# Fitting a nanobody to the helices of a Bacillales esterase

The starting design is a 120-residue nanobody that sits against a mostly helical patch on its target, an esterase from Bacillales. All structures and binding effects here come from a model, not from experiments.

Target sequence: MPTLVCFGDSNTADSYDANGTPRLTPRIADSLNGWKVINAGISGETTRDALARIKKDVADYYPSLVTVLFGSNDSARNRDVSLEEYEKNLRLIVEQLSPEKTILISPPPVVEAAQINNRDNATLAKYAQIVQKVARETGSHFIDLFTEMKDLPDYSELLVEDGLHISEQGYVFLSHIITAKIKSIQEVN

Starting nanobody: QVQLQESGGGLVQAGGSLRLSCAASGSDSSMDIMGWYRQAPGKEREFVAGIVFPFLTMYADSVKGRFTISRDNDTVYLQMNSLKPEDTAVYYCAARHLRLPPDTPRLVYWGQGTQVTVSS

Structure prediction before any mutation:
């Protein structure tokens, strides 16, 4: 039975919200029959934090595929992992997981008015471009979540009132794009 | 590639209803994202309603509560109720895949459009 590990921050963390509504990983599991889906999300984390736990929380599960979704915290003014460090950290993550098993996901856009100068989309676009660069150069799989959300008519519906965290409808979208990508990988192999 | 065929347009009195449909056909006609846009004379094309497979729906504020988008296989429907003269436009179906390979071109398929005219 193949194993998917979803590796990320608060937008990945927890299987259910306080009301019992599914977040990311139960939705993927429902759509991806025959896969074991492991949630490796921890709120507030950057790629720096990710490297510190990648062996225990990801590699030691011997996953078939890993989604890697970080950057919302790396790019925040109060957390500031530079573009250079972000790129280096992503390359180390891919090295430890192997490119063919890694699905790099660019960070989602924010609603800037709700973020009050801590995050902006011009900066996040640069971080998303780094994710694309790393995926292209290492041969990792890539989901351009930033662009796919920006291309929707109103991506603000996919975020809660803080303009950062993914809403219930946002998890419908994110789980769909992840499962579509995994099925696309299986069809080639 | 993919072809989109709209139908269901026409002339209706204000307060009336119409149902538009858009059938996708061709190779790989199972689209991830389908929706409706409209263009009134002299105006920019604007978003009306969209559906991200399987069930995520989105609506422009001007149509919320009046229009309902739905999908059956490769056909998308737009139920338009409580129509106003301001809804008069050519309605276009649009569809695309999510970009899953890294360098996939962003390709949007468009229908030819169907005229909706709402008389006062």
């Amino acid at each position: 039975m193949p194993t998917l590990v979803c590796f990320g921050d608060s937008n990945t963390a927890d299987s259910y919200d306080a009301n019992g509504t599914p977040r990311l990983t139960p939705r993927i599991a429902d759509s991806l029959n025959g896969w074991k889906v492991i949630n490796a999300g921890i709120s507030g984390e950057t790629t720096r934090d990710a490297l510190a736990r990648i062996k225990k929380d990801v590699a030691d599960y011997y996953p078939s595929l890993v989604t890697v979704l970080f950057g919302s915290n790396d790019s925040a003014r109060n957390r500031d992992v530079s573009l250079e460090e972000y790129e280096k950290n992503l390359r180390l993550i891919v090295e430890q997981l192997s490119p063919e098993k890694t699905i790099l996901i660019s960070p989602p856009p924010v609603v800037e008015a709700a973020q009050i100068n801590n995050r902006d989309n011009a900066t996040l676009a640069k971080y998303a471009q780094i994710v694309q660069k790393v995926a292209r150069e290492t041969g990792s799989h890539f989901i351009d979540l930033f662009t796919e959300m920006k291309d929707l008519p109103d991506y603000s519906e996919l975020l809660v009132e803080d303009g950062l965290h993914i809403s219930e409808q946002g998890y419908v979208f994110l789980s769909h794009i992840i499962t579509a990508k995994i099925k696309s990988i299986q069809e080639v192999n | 590639q993919v072809q989109l065929q709209e139908s269901g347009g026409g002339l209706v009195q204000a307060g009336g209803s119409l149902r538009l449909s858009c059938a996708a056909s061709g190779s790989d006609s199972s689209m991830d994202i389908m929706g409706w846009y409209r263009q009134a004379p002299g105006k920019e094309r604007e978003f009306v309603a969209g559906i991200v497979f399987p069930f995520l729906t989105m609506y422009a504020d001007s149509v919320k509560g009046r229009f309902t988008i739905s999908r059956d296989n490769d056909t998308v429907y737009l139920q338009m109720n409580s129509l106003k003269p301001e809804d008069t436009a050519v309605y276009y179906c649009a569809a695309r895949h999510l970009r899953l390979p890294p360098d996939t071109p962003r390709l949007v398929y468009w229908g030819q459009g169907t005229q909706v005219t709402v008389s006062s």

Residues are numbered sequentially along each chain, not by an antibody scheme. The binder's CDR2 loop lies across target Leu152, Leu158, Gln169, Phe173 and His176. Its CDR3 loop brings leucines to the helix running from target Phe173 to Lys181, and arginines to the acidic Glu148 and Asp151. From the framework, Phe47 rests on target Pro153.

Each mutant is built on and compared with the template, meaning the best design so far.

## CDR3 and the helix around Lys181

Q: What happens when D32E and L100Q are made together?

A: Predicted binding is essentially unchanged, so neither is kept. In CDR1, Glu32 grazes target His176 just as aspartate does. In CDR3, Gln100 still hydrogen bonds to target Lys181 but gives up leucine's packing against Ala180 and Lys181. Binder Arg99 also loses its salt bridge to target Glu148, with no evident net cost.

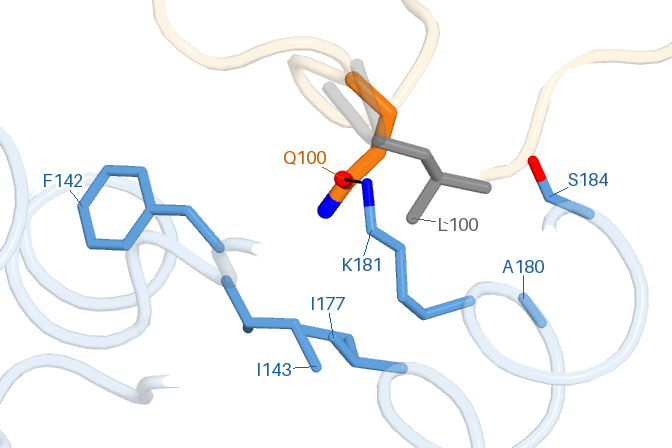
L100Q near target Ile177, Ala180 and Lys181, with the old side chain gray, the new one orange and target residues blue. Only one of the repeated predictions is pictured each time, with dashes for its possible hydrogen bonds; a bond that most other predictions lack is treated as absent in the text.

Q: Does T104V, further along CDR3, make a difference?

A: By the model, this mutant is about as likely to bind, and the template stays. A hydroxyl becomes a methyl at a position where neither residue holds a contact with the target.

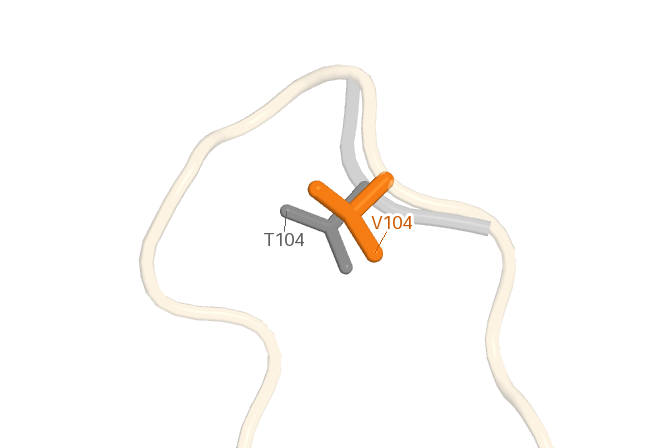
T104V, with no target residue near enough to draw.

## CDR2 and the patch around Phe173

Q: What does L56I do in CDR2?

A: It is predicted to strengthen binding and becomes the template. Ile56 keeps leucine's contacts with target Leu158, Gln169 and Phe173 and adds Val172. The two side chains are isomers, so the gain probably comes from shape: branching nearer the backbone seems to suit this largely nonpolar patch.

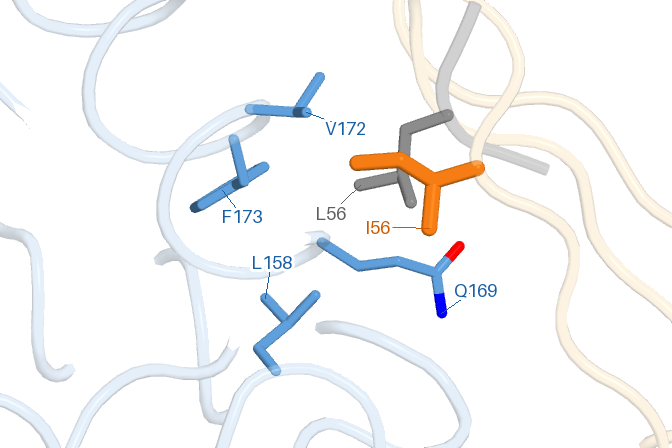
L56I among target Leu158, Gln169, Val172 and Phe173.

Q: How does M58V fare alongside P102Y?

A: Predicted binding is sharply reduced, and both are dropped. In the template, Met58 lies along target Leu152, Pro153 and Asp154, while Pro102 meets target Phe142. The model cannot place the mutant reliably. Valine may be too short or tyrosine too bulky, but their effects cannot be separated.

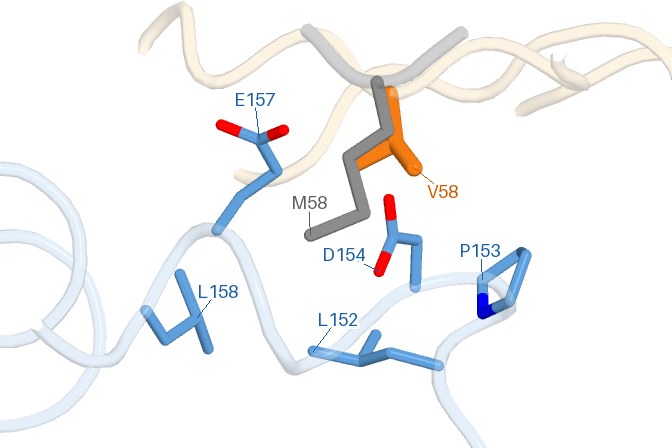
M58V beside target Leu152, Pro153 and Asp154.

Q: What about F53L?

A: Predicted binding holds about level, and the template keeps phenylalanine. Leucine leans on target His176 too, suggesting that this contact does not need an aromatic ring.

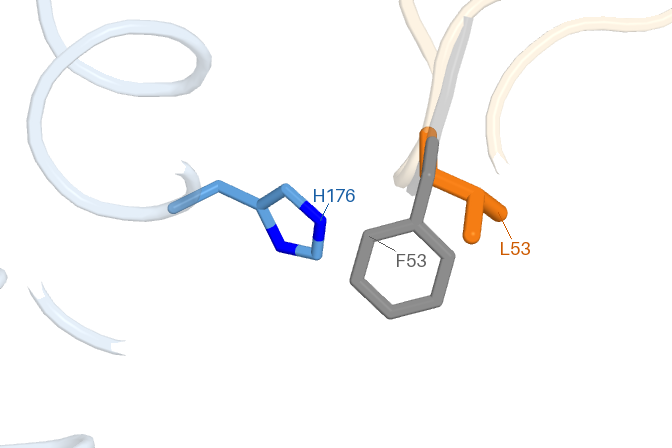
F53L next to target His176.

Q: How does the interface respond to I56S?

A: The mutant is far less likely to bind, by the model, so Ile56 stays. Serine hydrogen bonds to the backbone of target Gln169 and still touches Val172, but loses Leu158 and Phe173. Binder Leu100 also loses its backbone hydrogen bond to target Lys181. New contacts from binder Thr57 and Pro102 apparently cannot make up for a poorly filled hydrophobic patch.

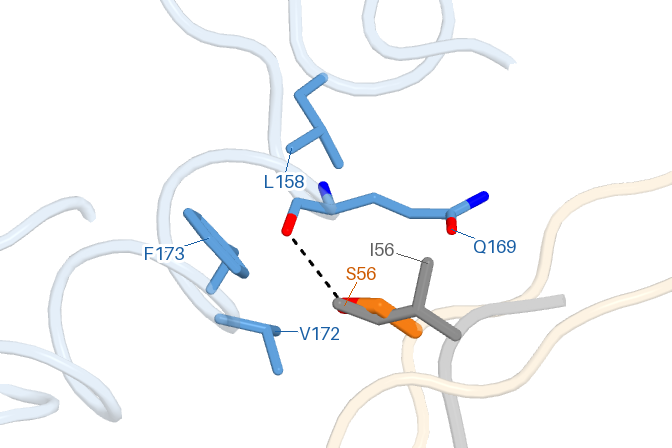
I56S with target Leu158, Gln169, Val172 and Phe173.

Q: What comes of pairing V52D with L98F?

A: The pair is predicted to weaken binding greatly and is discarded. Binder Val52 and Leu98 both touch target Phe173 in the template, and Leu98 also reaches Glu148 and Ile177. The mutant has no dependable bound arrangement. A charge against the aromatic ring or crowding by phenylalanine could be responsible.

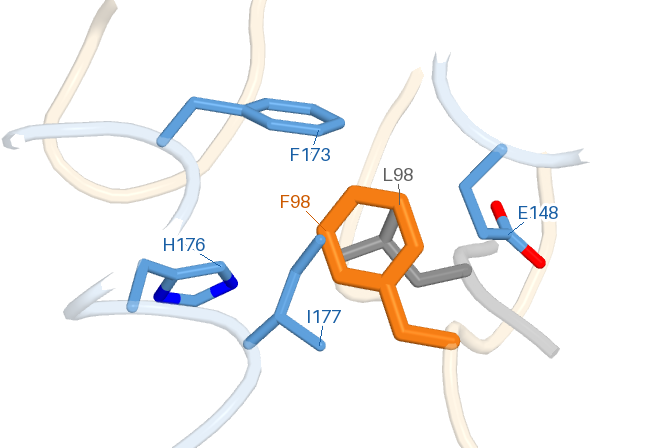
L98F near target Glu148, Phe173, His176 and Ile177.

## Around His176, Lys181 and Asp151

Q: What is the effect of D32N in CDR1?

A: Predicted binding is reduced, and Asp32 remains. Aspartate only brushes target His176, and asparagine makes no lasting contact. The negative charge may matter, which would fit the earlier tolerance of glutamate, but so faint a contact is thin evidence.

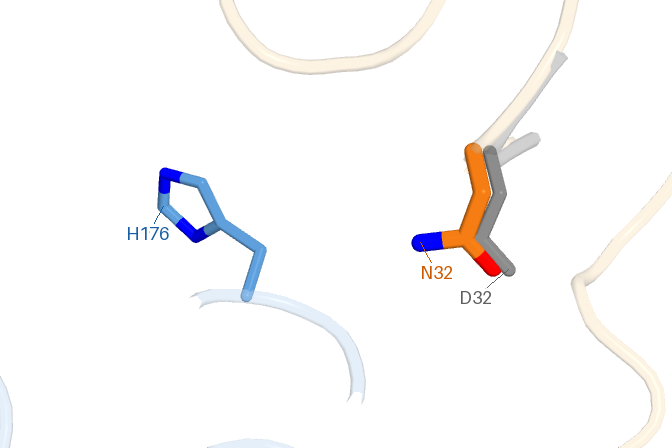
D32N beside target His176.

Q: And L100T in CDR3?

A: The model makes this mutant less likely to bind, so it is set aside. Threonine loses both the contact with target Ala180 and the backbone hydrogen bond to Lys181. Binder Arg106 takes over from Arg99 in pairing with target Glu148. Since the tolerated Gln100 keeps a hydrogen bond to Lys181, losing that link is a plausible cause.

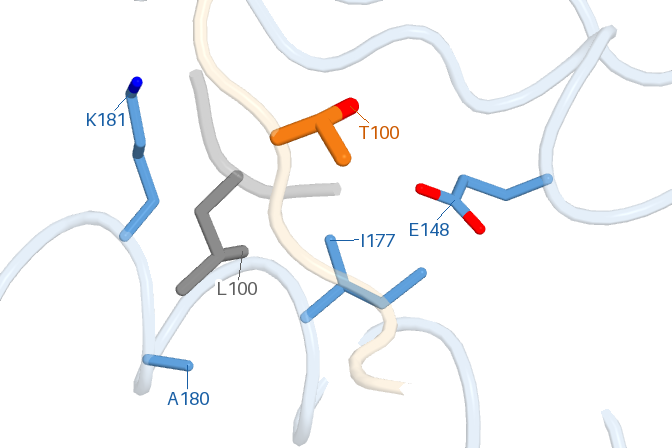
L100T near target Ile177, Ala180 and Lys181.

Q: What does the charge reversal R106E do?

A: It leaves predicted binding about the same and is not adopted. A salt bridge with target Asp151 gives way to neighboring negative charges. That would normally be unfavorable, so the contacts do not explain the result.

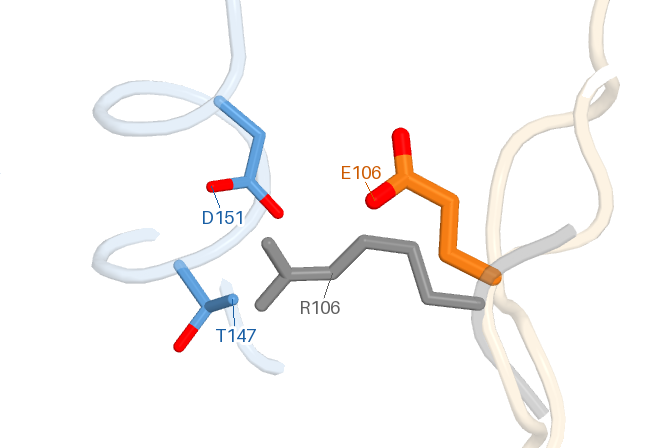
R106E by target Thr147 and Asp151.

Q: How do I56L and L100F behave together?

A: They are predicted to weaken binding substantially, and the template stands. Leu56 lacks isoleucine's contacts with target Leu158 and Val172. Phe100 rests against target Lys181 without the backbone hydrogen bond or the Ala180 contact. Leucine is already the less favored isomer at 56, but phenylalanine's share of the loss is unknown.

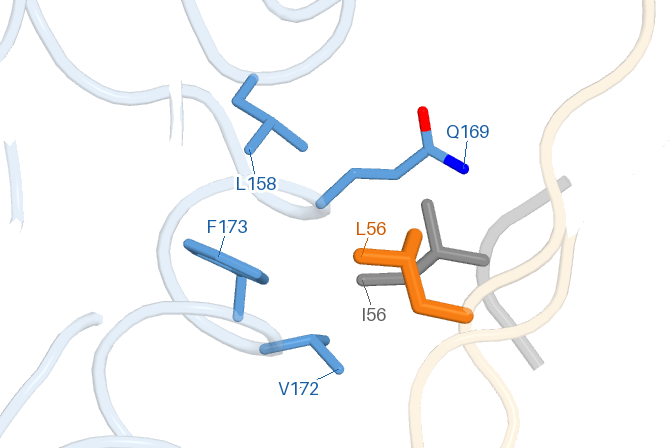
I56L among target Leu158, Gln169, Val172 and Phe173.

## CDR3 from Phe142 to Ile177

Q: What follows from P102L?

A: Predicted binding is improved, and Leu102 joins the template. It keeps proline's contact with target Phe142 and extends to Arg136. Next door, binder Asp103 gains a salt bridge with Arg136 and a hydrogen bond to target Gln132. Longer reach and a backbone freed from proline's ring may both help the loop settle.

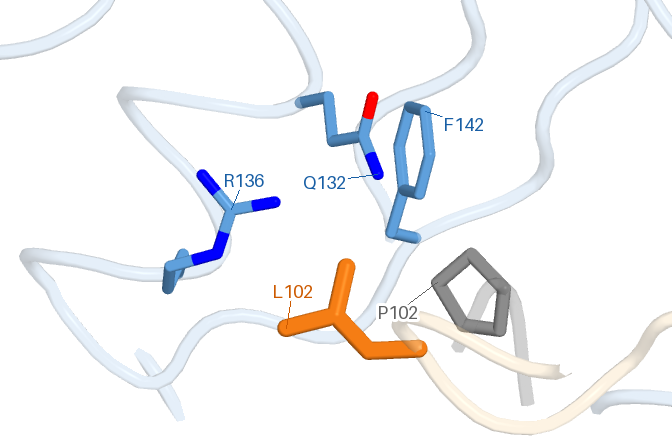
P102L with target Gln132, Arg136 and Phe142.

Q: What if F53W is combined with L98M?

A: This mutant is much less likely to bind, by the model, and is dropped. Trp53 still meets target His176, and Met98 retains target Glu148, Phe173 and Ile177. Elsewhere, binder Met58 loses target Asp154, and binder Arg99 loses its packing with Glu148 and salt bridge to Asp151. The new shapes may shift the loops, though the contacts hardly explain so large a loss.

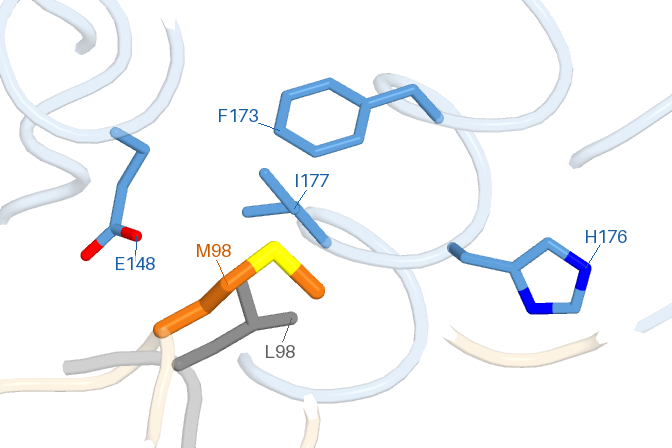
L98M near target Glu148, Phe173, His176 and Ile177.

Q: How does L98R do on its own?

A: Predicted binding is greatly reduced, so Leu98 stays. Although target Glu148 offers an opposite charge nearby, the model finds no convincing placement for the binder. A long, charged side chain is probably a poor match for target Phe173 and Ile177.

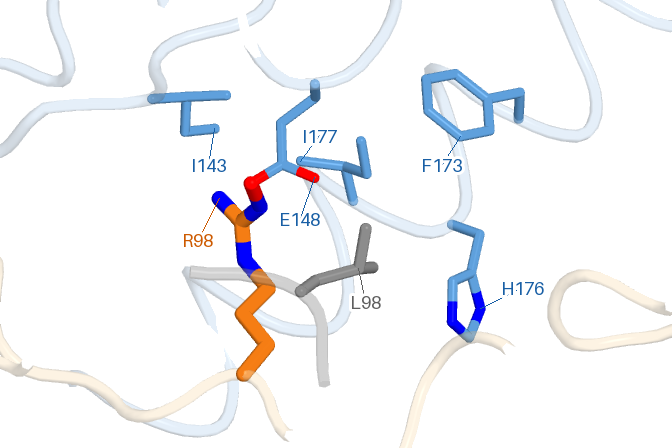
L98R with target Glu148, Phe173 and Ile177.

Q: What do F55V and P101G do together?

A: They are predicted to strengthen binding, and both enter the template. Binder position 55 stays clear of the target, and 101 only skims Lys181, before and after. Binder Leu102 picks up target Ala135, while Leu98, Arg99 and Asp103 each shed contact. These shifts do not account for the gain, and neither replacement can be credited alone.

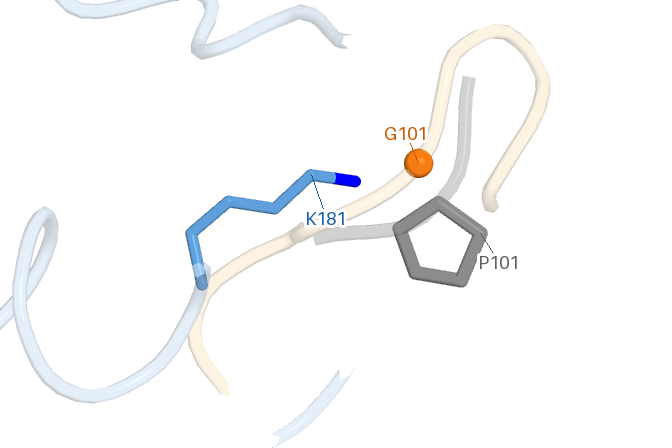
P101G near target Lys181.

## Around Leu152 and its acidic neighbors

Q: What is the combined effect of S30N, F53L, P54G and R96Y?

A: The mutant is more likely to bind, by the model, and all four are carried forward. Leu53 now reaches target Phe173 as well as His176. Gly54 gives up proline's contact with target Val172, and position 30 stays off the interface. Tyr96 loses arginine's salt bridge with target Glu148 but keeps the hydrogen bond to the Asp151 backbone.

Binder Ile33 and Val52 gain target Leu152, and Met58 gains Glu157, while binder Asp32 loses a hydrogen bond to His176 and Leu102 leaves Ala135. F53L alone is neutral in an earlier template, so the benefit may reflect a broader reseating of the loops.

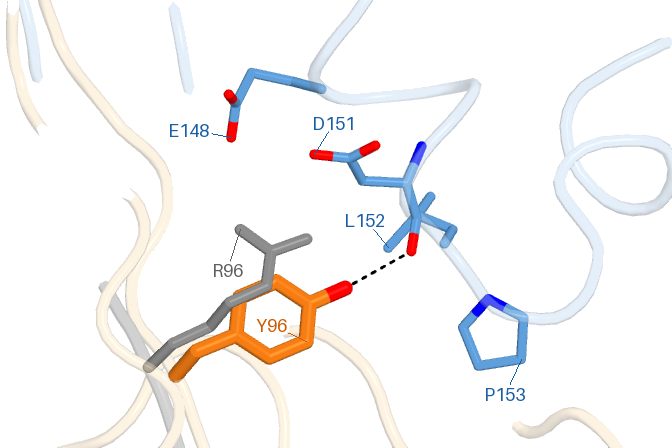
R96Y beside target Glu148, Asp151, Leu152 and Pro153.

Q: What happens with V52T plus L98S?

A: Predicted binding falls steeply, and neither is kept. Thr52 holds target Phe173 but loses Leu152. Ser98 trades packing against target Phe173 and Ile177 for a hydrogen bond to Glu148. Binder Arg99's salt bridge to Glu148 and Leu100's hydrogen bond to Lys181 also go. The added hydroxyls seem poor compensation for lost nonpolar contact.

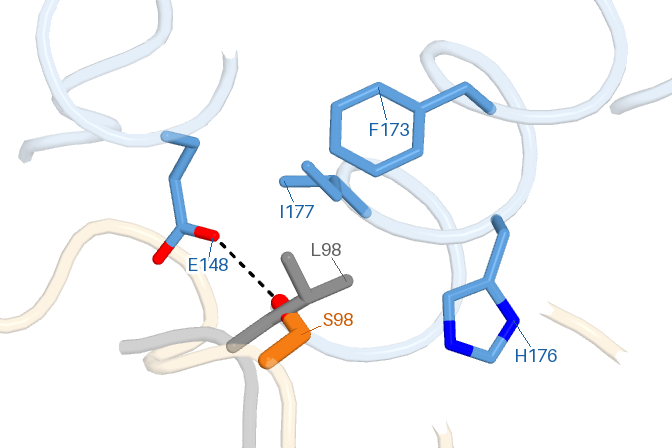
L98S near target Glu148, Phe173, His176 and Ile177.

Q: How does Y96K fare with D103R?

A: The pair is predicted to weaken binding, and the template is retained. Lys96 preserves the hydrogen bond to the backbone of target Asp151, whereas Arg103 loses aspartate's salt bridge with target Arg136. That points toward the charge reversal, although no mutant isolates it.

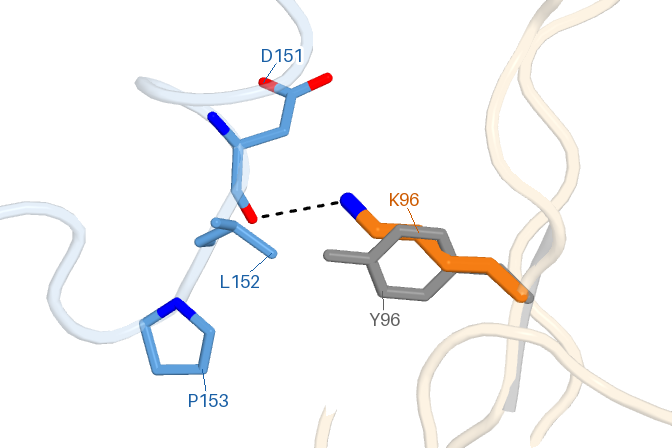
Y96K by target Asp151, Leu152 and Pro153.

## The whole interface

The best design carries S30N, F53L, P54G, F55V, L56I, R96Y, P101G and P102L. By the model it is far more likely to bind than the starting nanobody, and its interface is predicted with confidence.

Final nanobody: QVQLQESGGGLVQAGGSLRLSCAASGSDSNMDIMGWYRQAPGKEREFVAGIVLGVITMYADSVKGRFTISRDNDTVYLQMNSLKPEDTAVYYCAAYHLRLGLDTPRLVYWGQGTQVTVSS

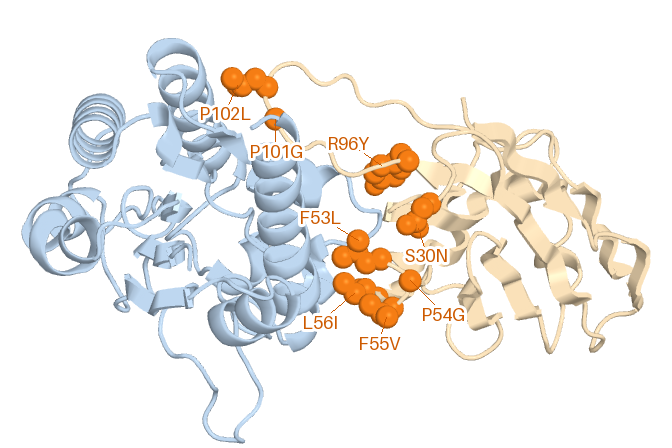
The final complex, with the target pale blue, the binder pale orange and side chains that differ from the start as orange spheres.

The predictions favor a binder that covers the hydrophobic surface around target Phe173 with aliphatic side chains: Val52 and Leu53 at the ring, Ile56 against Leu158 and Val172, and Leu98 against Phe173 and Ile177. Binder Ile33, Phe47 and Met58 extend that cover to the target's Leu152 loop.

Around this center, they favor Leu102 against target Phe142, an acidic residue at 103 facing Arg136, and a residue at 100 that preserves a hydrogen bond to Lys181. Binder Tyr96, Arg99 and Arg106 meet the acidic patch at Glu148 and Asp151, though individual salt bridges there appear dispensable.

The clearest things to avoid are serine at 56 and arginine at 98, followed by threonine at 100 and asparagine at 32. Every mutant that replaces Leu98, alone or in a pair, is predicted to bind far more weakly. Where serine trades nonpolar packing for a new hydrogen bond, the predictions favor keeping the packing.